# Mutating a minibinder against the glycine cleavage system transcriptional activator

Our target is the glycine cleavage system transcriptional activator from Gammaproteobacteria.

Here is the target sequence: MLPPLRALVAFEAVARLGSIGAAARELCVTQAAVSQQLKSLETFFDTTLFERSSKGVRLTSAAQQYQPIVSGSLAHLKLQTQILFGEKETDVLSLRVNHTFCHNWLLPRLASFYQKYPFIRLDIQLVDWPSTTPCQNVDIELTNGKVESEDTHFERLFQEHWQLVCSPEFKERYQEQLDAHDFASLPTVQVKGYRENWLQWLSHNQFEMSLPQVQLEISNSLHALEAVKQGVGVLLVRSLAVTELLKKGEVVLASDAFMPAESAHYLITKHSRSAKVNFFCDWLYHQIESAEPE

And here is the starting minibinder: SKWVMPNQDAENEFYALVKVYLENKEEYDKTGKNKKRLEKAERLLKEFLEKQGYSPDFTVEELKEALAELRKYIY

The two are predicted to dock like this:
Amino acid sequence: MLPPLRALVAFEAVARLGSIGAAARELCVTQAAVSQQLKSLETFFDTTLFERSSKGVRLTSAAQQYQPIVSGSLAHLKLQTQILFGEKETDVLSLRVNHTFCHNWLLPRLASFYQKYPFIRLDIQLVDWPSTTPCQNVDIELTNGKVESEDTHFERLFQEHWQLVCSPEFKERYQEQLDAHDFASLPTVQVKGYRENWLQWLSHNQFEMSLPQVQLEISNSLHALEAVKQGVGVLLVRSLAVTELLKKGEVVLASDAFMPAESAHYLITKHSRSAKVNFFCDWLYHQIESAEPE
Amino acid sequence: SKWVMPNQDAENEFYALVKVYLENKEEYDKTGKNKKRLEKAERLLKEFLEKQGYSPDFTVEELKEALAELRKYIY
């Protein structure tokens, strides 16, 4: 026998928001009405689901186990309702996304997001570098570094490496220098703004610390990779930015050497995630799990 | 930190030089190997500091403090 739906809705809102007052505002009812629904649910189960704390309400162990089931079931009902009846307003989810990651990883996968969540409209702001004030004025950031903040949660999505790449034709032309690890004689394309660079890569791999010549300096990896494809120079680049180009053979590894990146590609959200944020994050995790490598 | 860089490019260069020096220093202290690499890393850092108008002298503790401050913004 199922508990009343109103009681489950009140439970989910209080559990997610951590406050009866916040849940009442979201549900457009009084705090007394929310409290009555929670009491009704606890009576139905003959057990306590919430405790008062100095920071609002806290879930009991039973409620912690029940919360994902209720949350998932209600989200699924909402999703199917929107698909079948198509009458809900589009919910807007705002993102700030690294330019290169958006182009090379996110956009190629985005159709499957809309197939699963047609009621969400994405508003994407493209950036080259992480924000100094993460998640200010956006719901989600997907960037290649982090700025620590009390108000935000940082989650590493991809551990990356610095790899040396060039065009196939460039590699043939400079094969002797590459085989000899004579990087100082090579023309380079360099991406401006990274804290990690050629000196660290040379040092990490025990190569001679003689910096190569800068042929072109440019402000983002996407456009740097375009210059690389045209044979302008060799590029030291983050692995995620170049994965698809390597698979297609449009660029090749100029060296077997690599350096683990100090930072990674991050998912950045507020600590309290709305349903639309959770839908996007769930889709994102699924896409990452579906990606190979093992 | 006792060093203030004039712009982001200089700050990024400083970060790289400090990190490379500290890593080579640690390796040398643990193994006794690659002294020439440590000396090169030290020279590059000293030359950079002089270019920025600072004394070439530093301590490991000062550099570790500078690195920790710069790591608030990793990218």
């Amino acid at each position: 026998m199922l508990p009343p739906l109103r009681a489950l809705v009140a439970f989910e809102a209080v559990a997610r928001l951590g406050s009866i007052g916040a849940a009442a505002r979201e549900l457009c009812v009084t705090q007394a009405a929310v409290s009555q629904q929670l009491k009704s649910l606890e009576t139905f189960f003959d057990t306590t689901l919430f405790e008062r704390s100095s920071k609002g309400v806290r879930l009991t162990s039973a409620a912690q186990q029940y919360q994902p089931i209720v949350s998932g079931s209600l989200a699924h009902l909402k999703l199917q309702t929107q698909i079948l009846f198509g009458e809900k307003e589009t919910d807007v989810l705002s993102l700030r996304v690294n330019h290169t990651f958006c182009h090379n990883w996110l956009l190629p996968r985005l159709a499957s997001f809309y197939q699963k969540y047609p009621f969400i409209r994405l508003d994407i702001q493209l950036v080259d570098w992480p924000s100094t004030t993460p998640c200010q004025n956006v719901d989600i950031e997907l960037t290649n570094g982090k700025v620590e903040s009390e108000d935000t949660h940082f989650e590493r999505l991809f551990q990356e490496h610095w790899q040396l790449v060039c065009s196939p034709e460039f590699k043939e032309r400079y094969q002797e220098q590459l085989d000899a690890h004579d990087f100082a004689s090579l023309p380079t394309v360099q991406v401006k703004g990274y804290r990690e660079n050629w000196l660290q890569w040379l040092s990490h791999n025990q190569f001679e610390m003689s910096l190569p010549q800068v042929q072109l300096e440019i402000s983002n990896s996407l456009h740097a990779l375009e210059a690389v494809k045209q044979g302008v120079g060799v590029l030291l680049v983050r692995s995620l930015a170049v994965t698809e180009l390597l698979k297609k053979g449009e660029v090749v590894l100029a060296s077997d050497a690599f350096m683990p990146a100090e930072s990674a590609h991050y998912l950045i959200t507020k600590h309290s995630r709305s349903a639309k944020v959770n839908f996007f994050c769930d889709w994102l995790y699924h896409q990452i799990e579906s990606a190979e490598p093992e | 930190s006792k060093w203030v860089m004039p712009n982001q490019d200089a700050e990024n260069e400083f970060y790289a030089l400090v990190k490379v020096y500290l890593e080579n220093k640690e390796e040398y202290d643990k193994t006794g190997k690659n002294k020439k690499r440590l000396e090169k890393a030290e020279r590059l850092l000293k030359e950079f500091l002089e270019k920025q108008g600072y004394s070439p002298d530093f301590t490991v503790e000062e550099l570790k403090e500078a690195l920790a401050e710069l790591r608030k913004y990793i990218y």

Every structure we discuss, and every gain, loss or tie, is computed rather than measured.

1. Leu44Phe is worth a look, because it leaves predicted binding about where it was. In the binder's second helix, Leu44 only grazes the target's Leu199 and Met209. The larger phenylalanine rests against Leu199, but the binder's Leu17 loses its own contact with that residue. We may simply be trading one hydrophobic contact for another, and we keep the starting design.

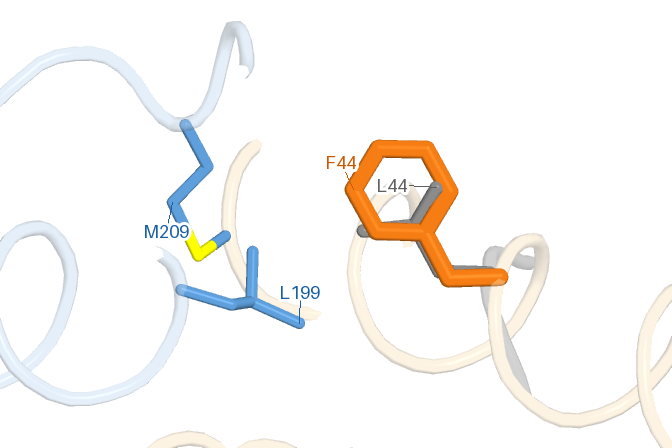
Leu44Phe beside target Leu199 and Met209, with the old side chain in gray, the new one in orange and target residues in blue. Dashes in these pictures mark polar contacts in a single prediction; the discussion ignores those that don't recur across predictions.

2. Predicted binding strength for the Leu44Lys mutant is far lower than for the best design so far. The mutant cannot be placed reliably on the target, so we have no new contacts to read. A reasonable inference is that a charge is costly beside the target's oily Leu199 and Met209. Leucine stays.

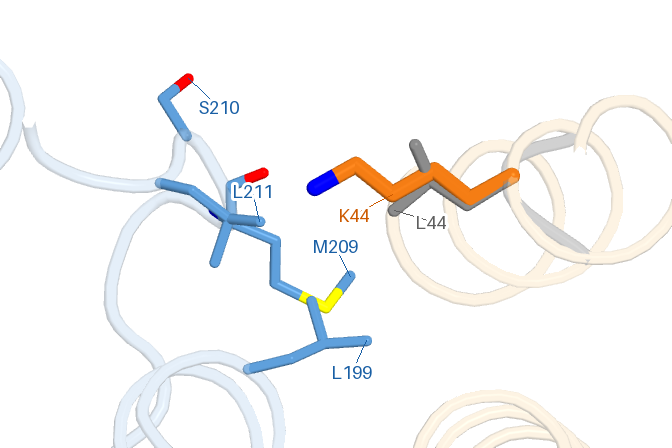
Leu44Lys laid onto the earlier design's pose, with target Leu199, Met209, Ser210 and Leu211.

3. For Ala16Ser, the computed binding outlook is positive. Ala16, in the binder's first helix, lies against the target's Gln200. Serine keeps that contact and adds hydrogen bonds to target Asn197 and Gln200, while the binder's Lys19 also gains a hydrogen bond to Gln200. A small hydroxyl seems to suit these amide neighbors, offering a partner that a methyl group cannot. We carry Ser16 forward.

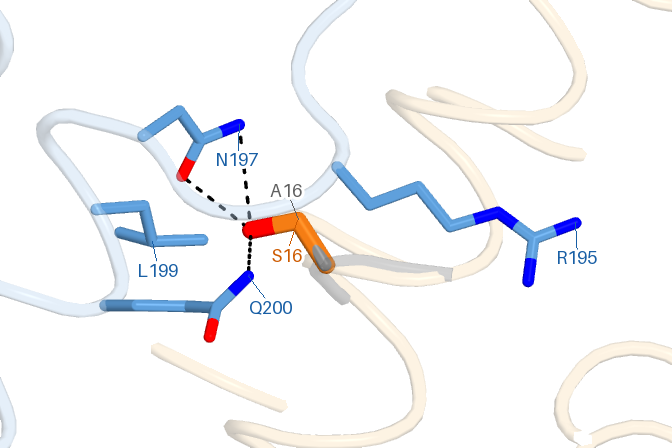
Ala16Ser with target Arg195, Asn197, Leu199 and Gln200.

4. Put simply, Asn12Asp with Ile74Leu is predicted to make this binder stick less tightly. In the first helix, Asp12 forms a salt bridge with the target's Arg195 but gives up asparagine's hydrogen bond to the backbone of target Gly193. In the binder's tail, Leu74 keeps the backbone pairing with target Lys146 and adds contact with target Glu262. The lost hydrogen bond could be the cost, but this mutant cannot separate the two mutations. We set the pair aside.

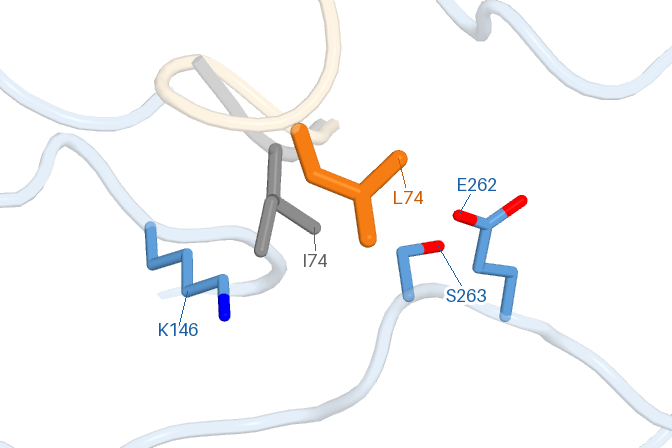
Ile74Leu with target Lys146, Glu262 and Ser263.

5. Glu27Arg with Tyr75Glu deserves a look, because modelled binding hardly moves. Glu27, in the first helix, has no lasting contact, and arginine only brushes the target's Ser203 and Gln206. At the binder's tip, Tyr75 lies against target Pro130 and Arg195, whereas glutamate merely skims target Lys146 and Ser263. Binder Asp9 and Tyr73 lose interactions too, so the contacts do not explain the tie. We adopt neither mutation.

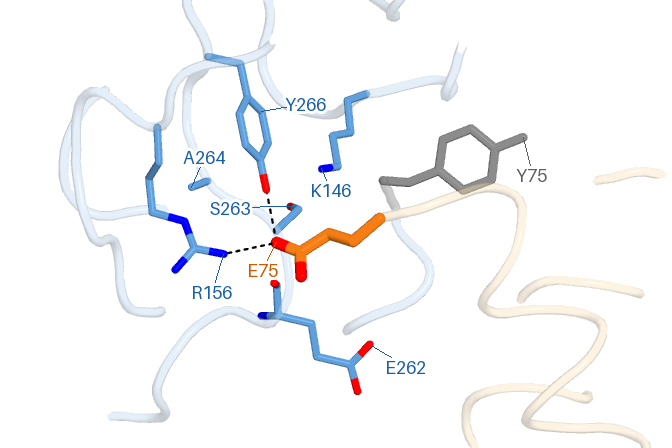
Tyr75Glu, with the old binder laid onto the new pose, among target Lys146, Arg156, Glu262, Ser263, Ala264 and Tyr266.

6. Computed binding strength for the Leu44Gln mutant falls far below that of the best design so far. In that design, Leu44 sits against the target's Leu199; with glutamine, no dependable binding arrangement emerges. Glutamine is uncharged, so charge alone cannot account for both this result and the lysine one. The position appears to need a hydrophobic side chain, and we keep leucine.

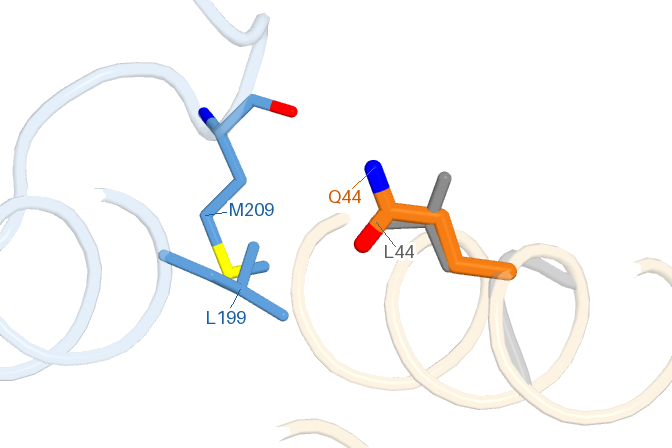
Leu44Gln laid onto the earlier design's pose, with target Leu199 and Met209.

7. For Tyr75Pro, the predicted binding outlook is favorable. Tyrosine touches the target's Pro130 and Arg195, with a backbone hydrogen bond to Ser263; proline settles against target Trp129 and Arg195. Nearby, binder Tyr73 now meets Pro130 and hydrogen-bonds to its backbone, and binder Leu70 reaches Arg195. Perhaps the compact, rigid ring helps the whole tail seat itself. Pro75 joins Ser16 in the best design so far.

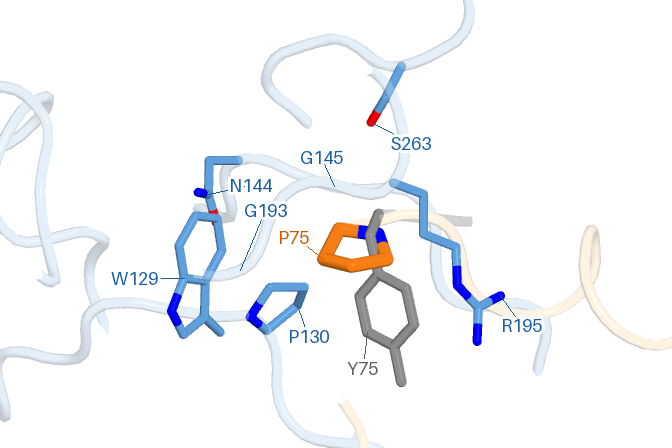
Tyr75Pro with target Trp129, Pro130, Asn144, Gly145, Gly193, Arg195 and Ser263.

8. Put simply, Lys19Glu is expected to make this binder hold on far less tightly. Lys19, in the first helix, forms a salt bridge with the target's Glu262, and target Glu196 is also close. The mutant has no trustworthy pose, but a negative charge facing those acidic residues would plausibly turn attraction into repulsion. We keep lysine.

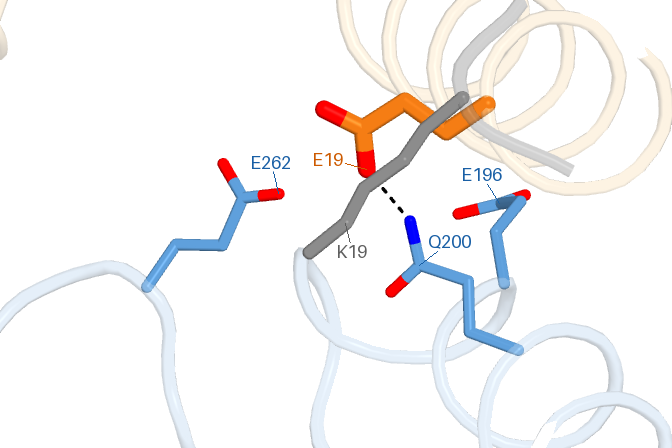
Lys19Glu with target Glu196, Gln200 and Glu262.

9. Leu44Met merits a look, because it makes little difference to predicted binding. Methionine leans on the target's Leu199 just as leucine does. That fits our reading of this second-helix position: it seems to accept several hydrophobic shapes while rejecting polar groups. With no clear gain, the best design so far is unchanged.

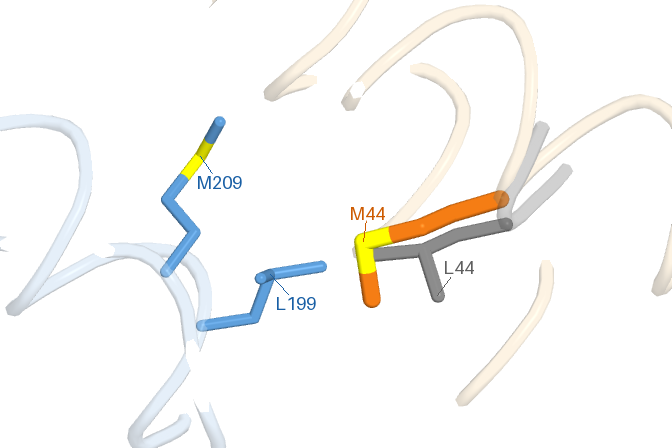
Leu44Met with target Leu199 and Met209.

10. Modelled binding strength for the Asn24Leu mutant seems level with the best design so far. Asn24, in the first helix, hydrogen-bonds to the target's Ser203, while leucine makes a nonpolar contact with target Met209 instead. Binder Ser16 also loses its hydrogen bond to target Gln200, and binder Leu44 its contact with target Leu199. The new packing may roughly offset those losses. Asparagine stays.

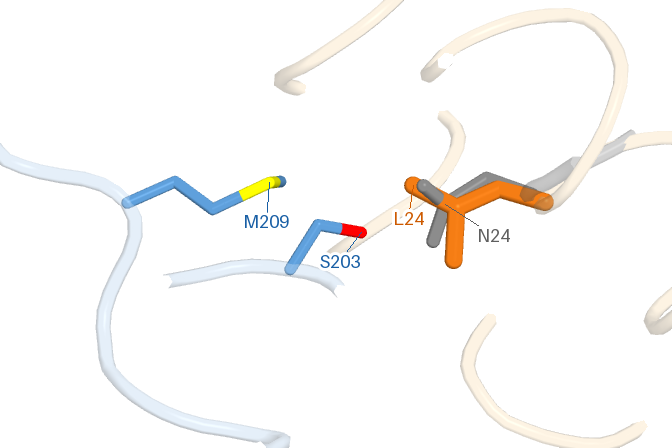
Asn24Leu with target Ser203 and Met209.

11. For Asn12Leu, the computed binding outlook is strongly negative. Asn12 hydrogen-bonds to the target's Gly193 backbone and to Arg195, and nestles against Tyr194. Leucine touches target Trp129 and Gly193, but its side chain cannot make hydrogen bonds. Along the binder's first helix, Asp9 and Glu11 lose their salt bridges to target Lys192 and Arg195, and binder Glu13 comes close to the like-charged target Glu196. We can infer that asparagine helps position this stretch of helix, and we retain it.

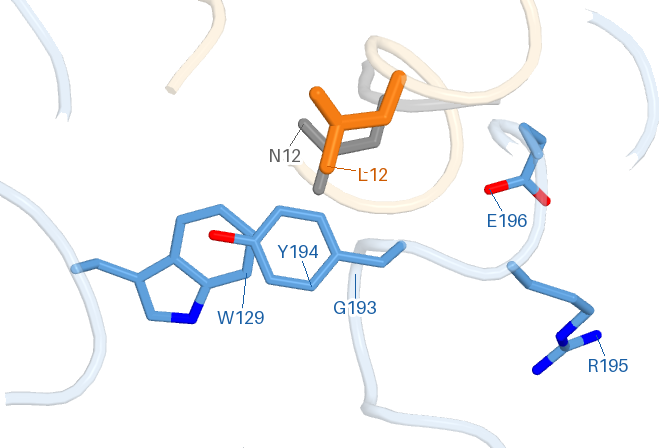
Asn12Leu with target Trp129, Gly193, Tyr194, Arg195 and Glu196.

12. In plain terms, Asn12Asp with Leu44Phe is predicted to loosen the binder's hold. Phe44 touches the target's Leu199 as leucine does. Asp12 again gains a salt bridge to target Arg195 and loses the bond to target Gly193, while binder Lys72 and Tyr73 lose hydrogen bonds to the target's backbone. Since Leu44Phe was neutral in the starting design, aspartate is the likelier cause, although we have not seen it alone. Neither mutation goes forward.

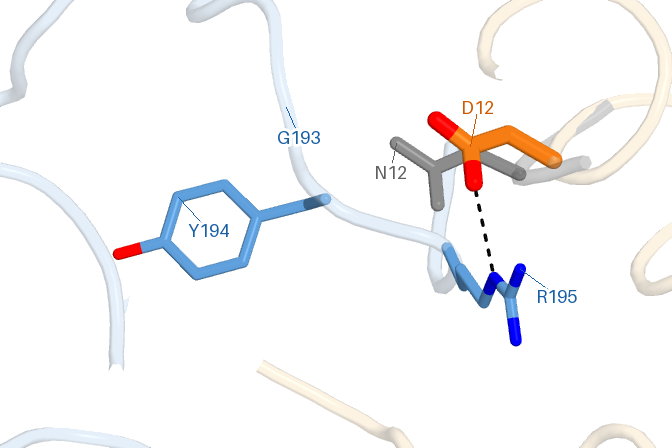
Asn12Asp with target Gly193, Tyr194 and Arg195.

13. Leu44Met with Ile74Leu is worth a look, because it improves predicted binding. Met44 preserves the contact with the target's Leu199. Leu74 keeps its backbone hydrogen bonds to target Lys146 and Ser263, but now rests against target Arg195 instead of Lys146. Binder Pro75 gains a backbone pairing with Arg195, as binder Leu70 loses its backbone bond to that residue. Leu44Met alone was neutral in this same design, so Ile74Leu appears to make the difference, at least alongside methionine. Moving the side chain's branch away from the backbone may let the tail fit better. We carry both forward.

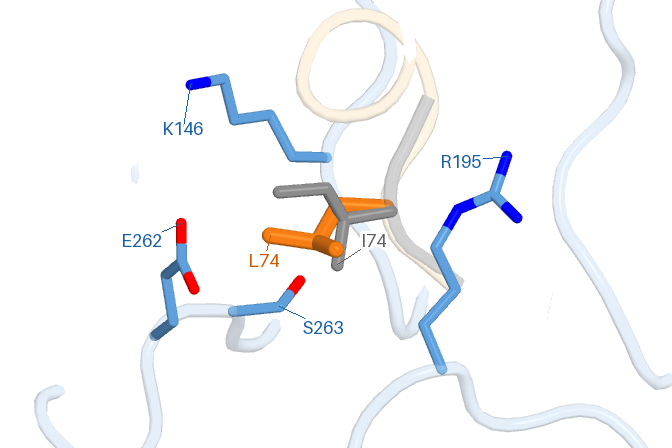
Ile74Leu with target Lys146, Arg195, Glu262 and Ser263.

14. Predicted binding strength for the mutant combining Asn12Trp and Pro75Ser is far lower than for the best design so far. Trp12 loses asparagine's hydrogen bonds and only grazes the target's Gly193 and Glu196. Ser75 gives up proline's hold on target Trp129 and Arg195. The binder shifts, and as with Asn12Leu, its Asp9 and Glu11 lose their salt bridges while its Glu13 approaches target Glu196. That resemblance suggests position 12 contributes, but either mutation could be harmful. We keep neither.

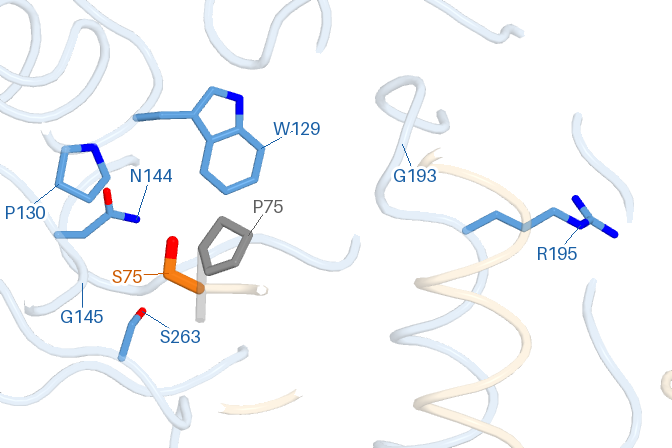
Pro75Ser with target Trp129, Pro130, Asn144, Gly145, Gly193, Arg195 and Ser263.

15. For Gln8Glu, the modelled binding outlook is neutral. Gln8, in the first helix, makes only glancing contact with the target's Arg195. You might expect glutamate to form a salt bridge there, but it finds no stable partner, presumably because this position sits at the edge of the interface. Glutamine stays.

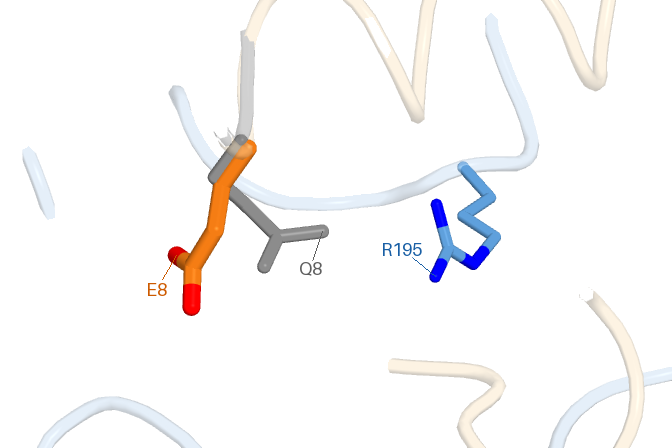
Gln8Glu with target Arg195.

The overall best design carries Ala16Ser, Leu44Met, Ile74Leu and Tyr75Pro. It is predicted to bind far better than the starting design, and its interface is modelled with confidence.

Here is its sequence: SKWVMPNQDAENEFYSLVKVYLENKEEYDKTGKNKKRLEKAERMLKEFLEKQGYSPDFTVEELKEALAELRKYLP

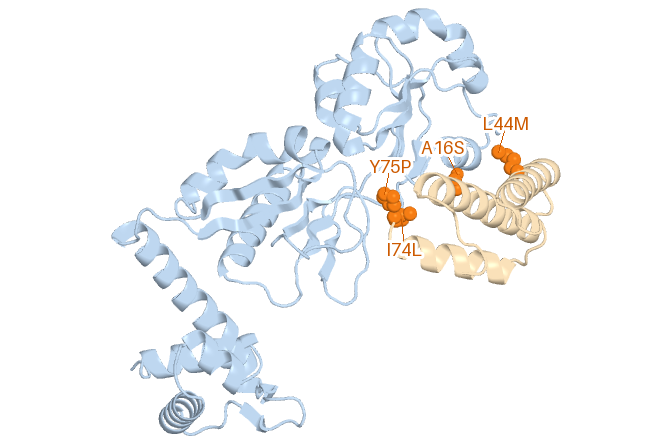
The whole final complex, with the target in pale blue, the binder in pale orange and the side chains that differ from the start as orange spheres.

So what does this target want from a binder? Along the binder's first helix, the predictions favor well-matched polar side chains. These are asparagine at 12 for the target's Gly193 backbone and Arg195, serine at 16 for target Asn197 and Gln200, and positively charged lysine at 19 for target Glu196 and Glu262. At binder position 44, they favor a hydrophobic partner for target Leu199, with leucine, methionine and phenylalanine faring similarly. In the tail, they favor leucine at 74, seen here alongside Met44, and proline at 75. These fit against target Trp129, Arg195, Glu262 and Ser263 while their backbones pair with the target's.

The final model also uses salt bridges from binder Asp9, Glu11, Lys40 and Arg71, packing from binder Tyr15, Leu17, Val20 and Tyr73, and hydrogen bonds from binder Arg37, though none of these positions was varied. Mutations at binder positions 8, 24 and 27 make little predicted difference, the last seen only in a pair.

Finally, the predictions argue against a polar or charged side chain at binder position 44 and a negative charge at 19. They also argue against replacing Asn12, since every mutant that does so fares worse, even when it gains a salt bridge.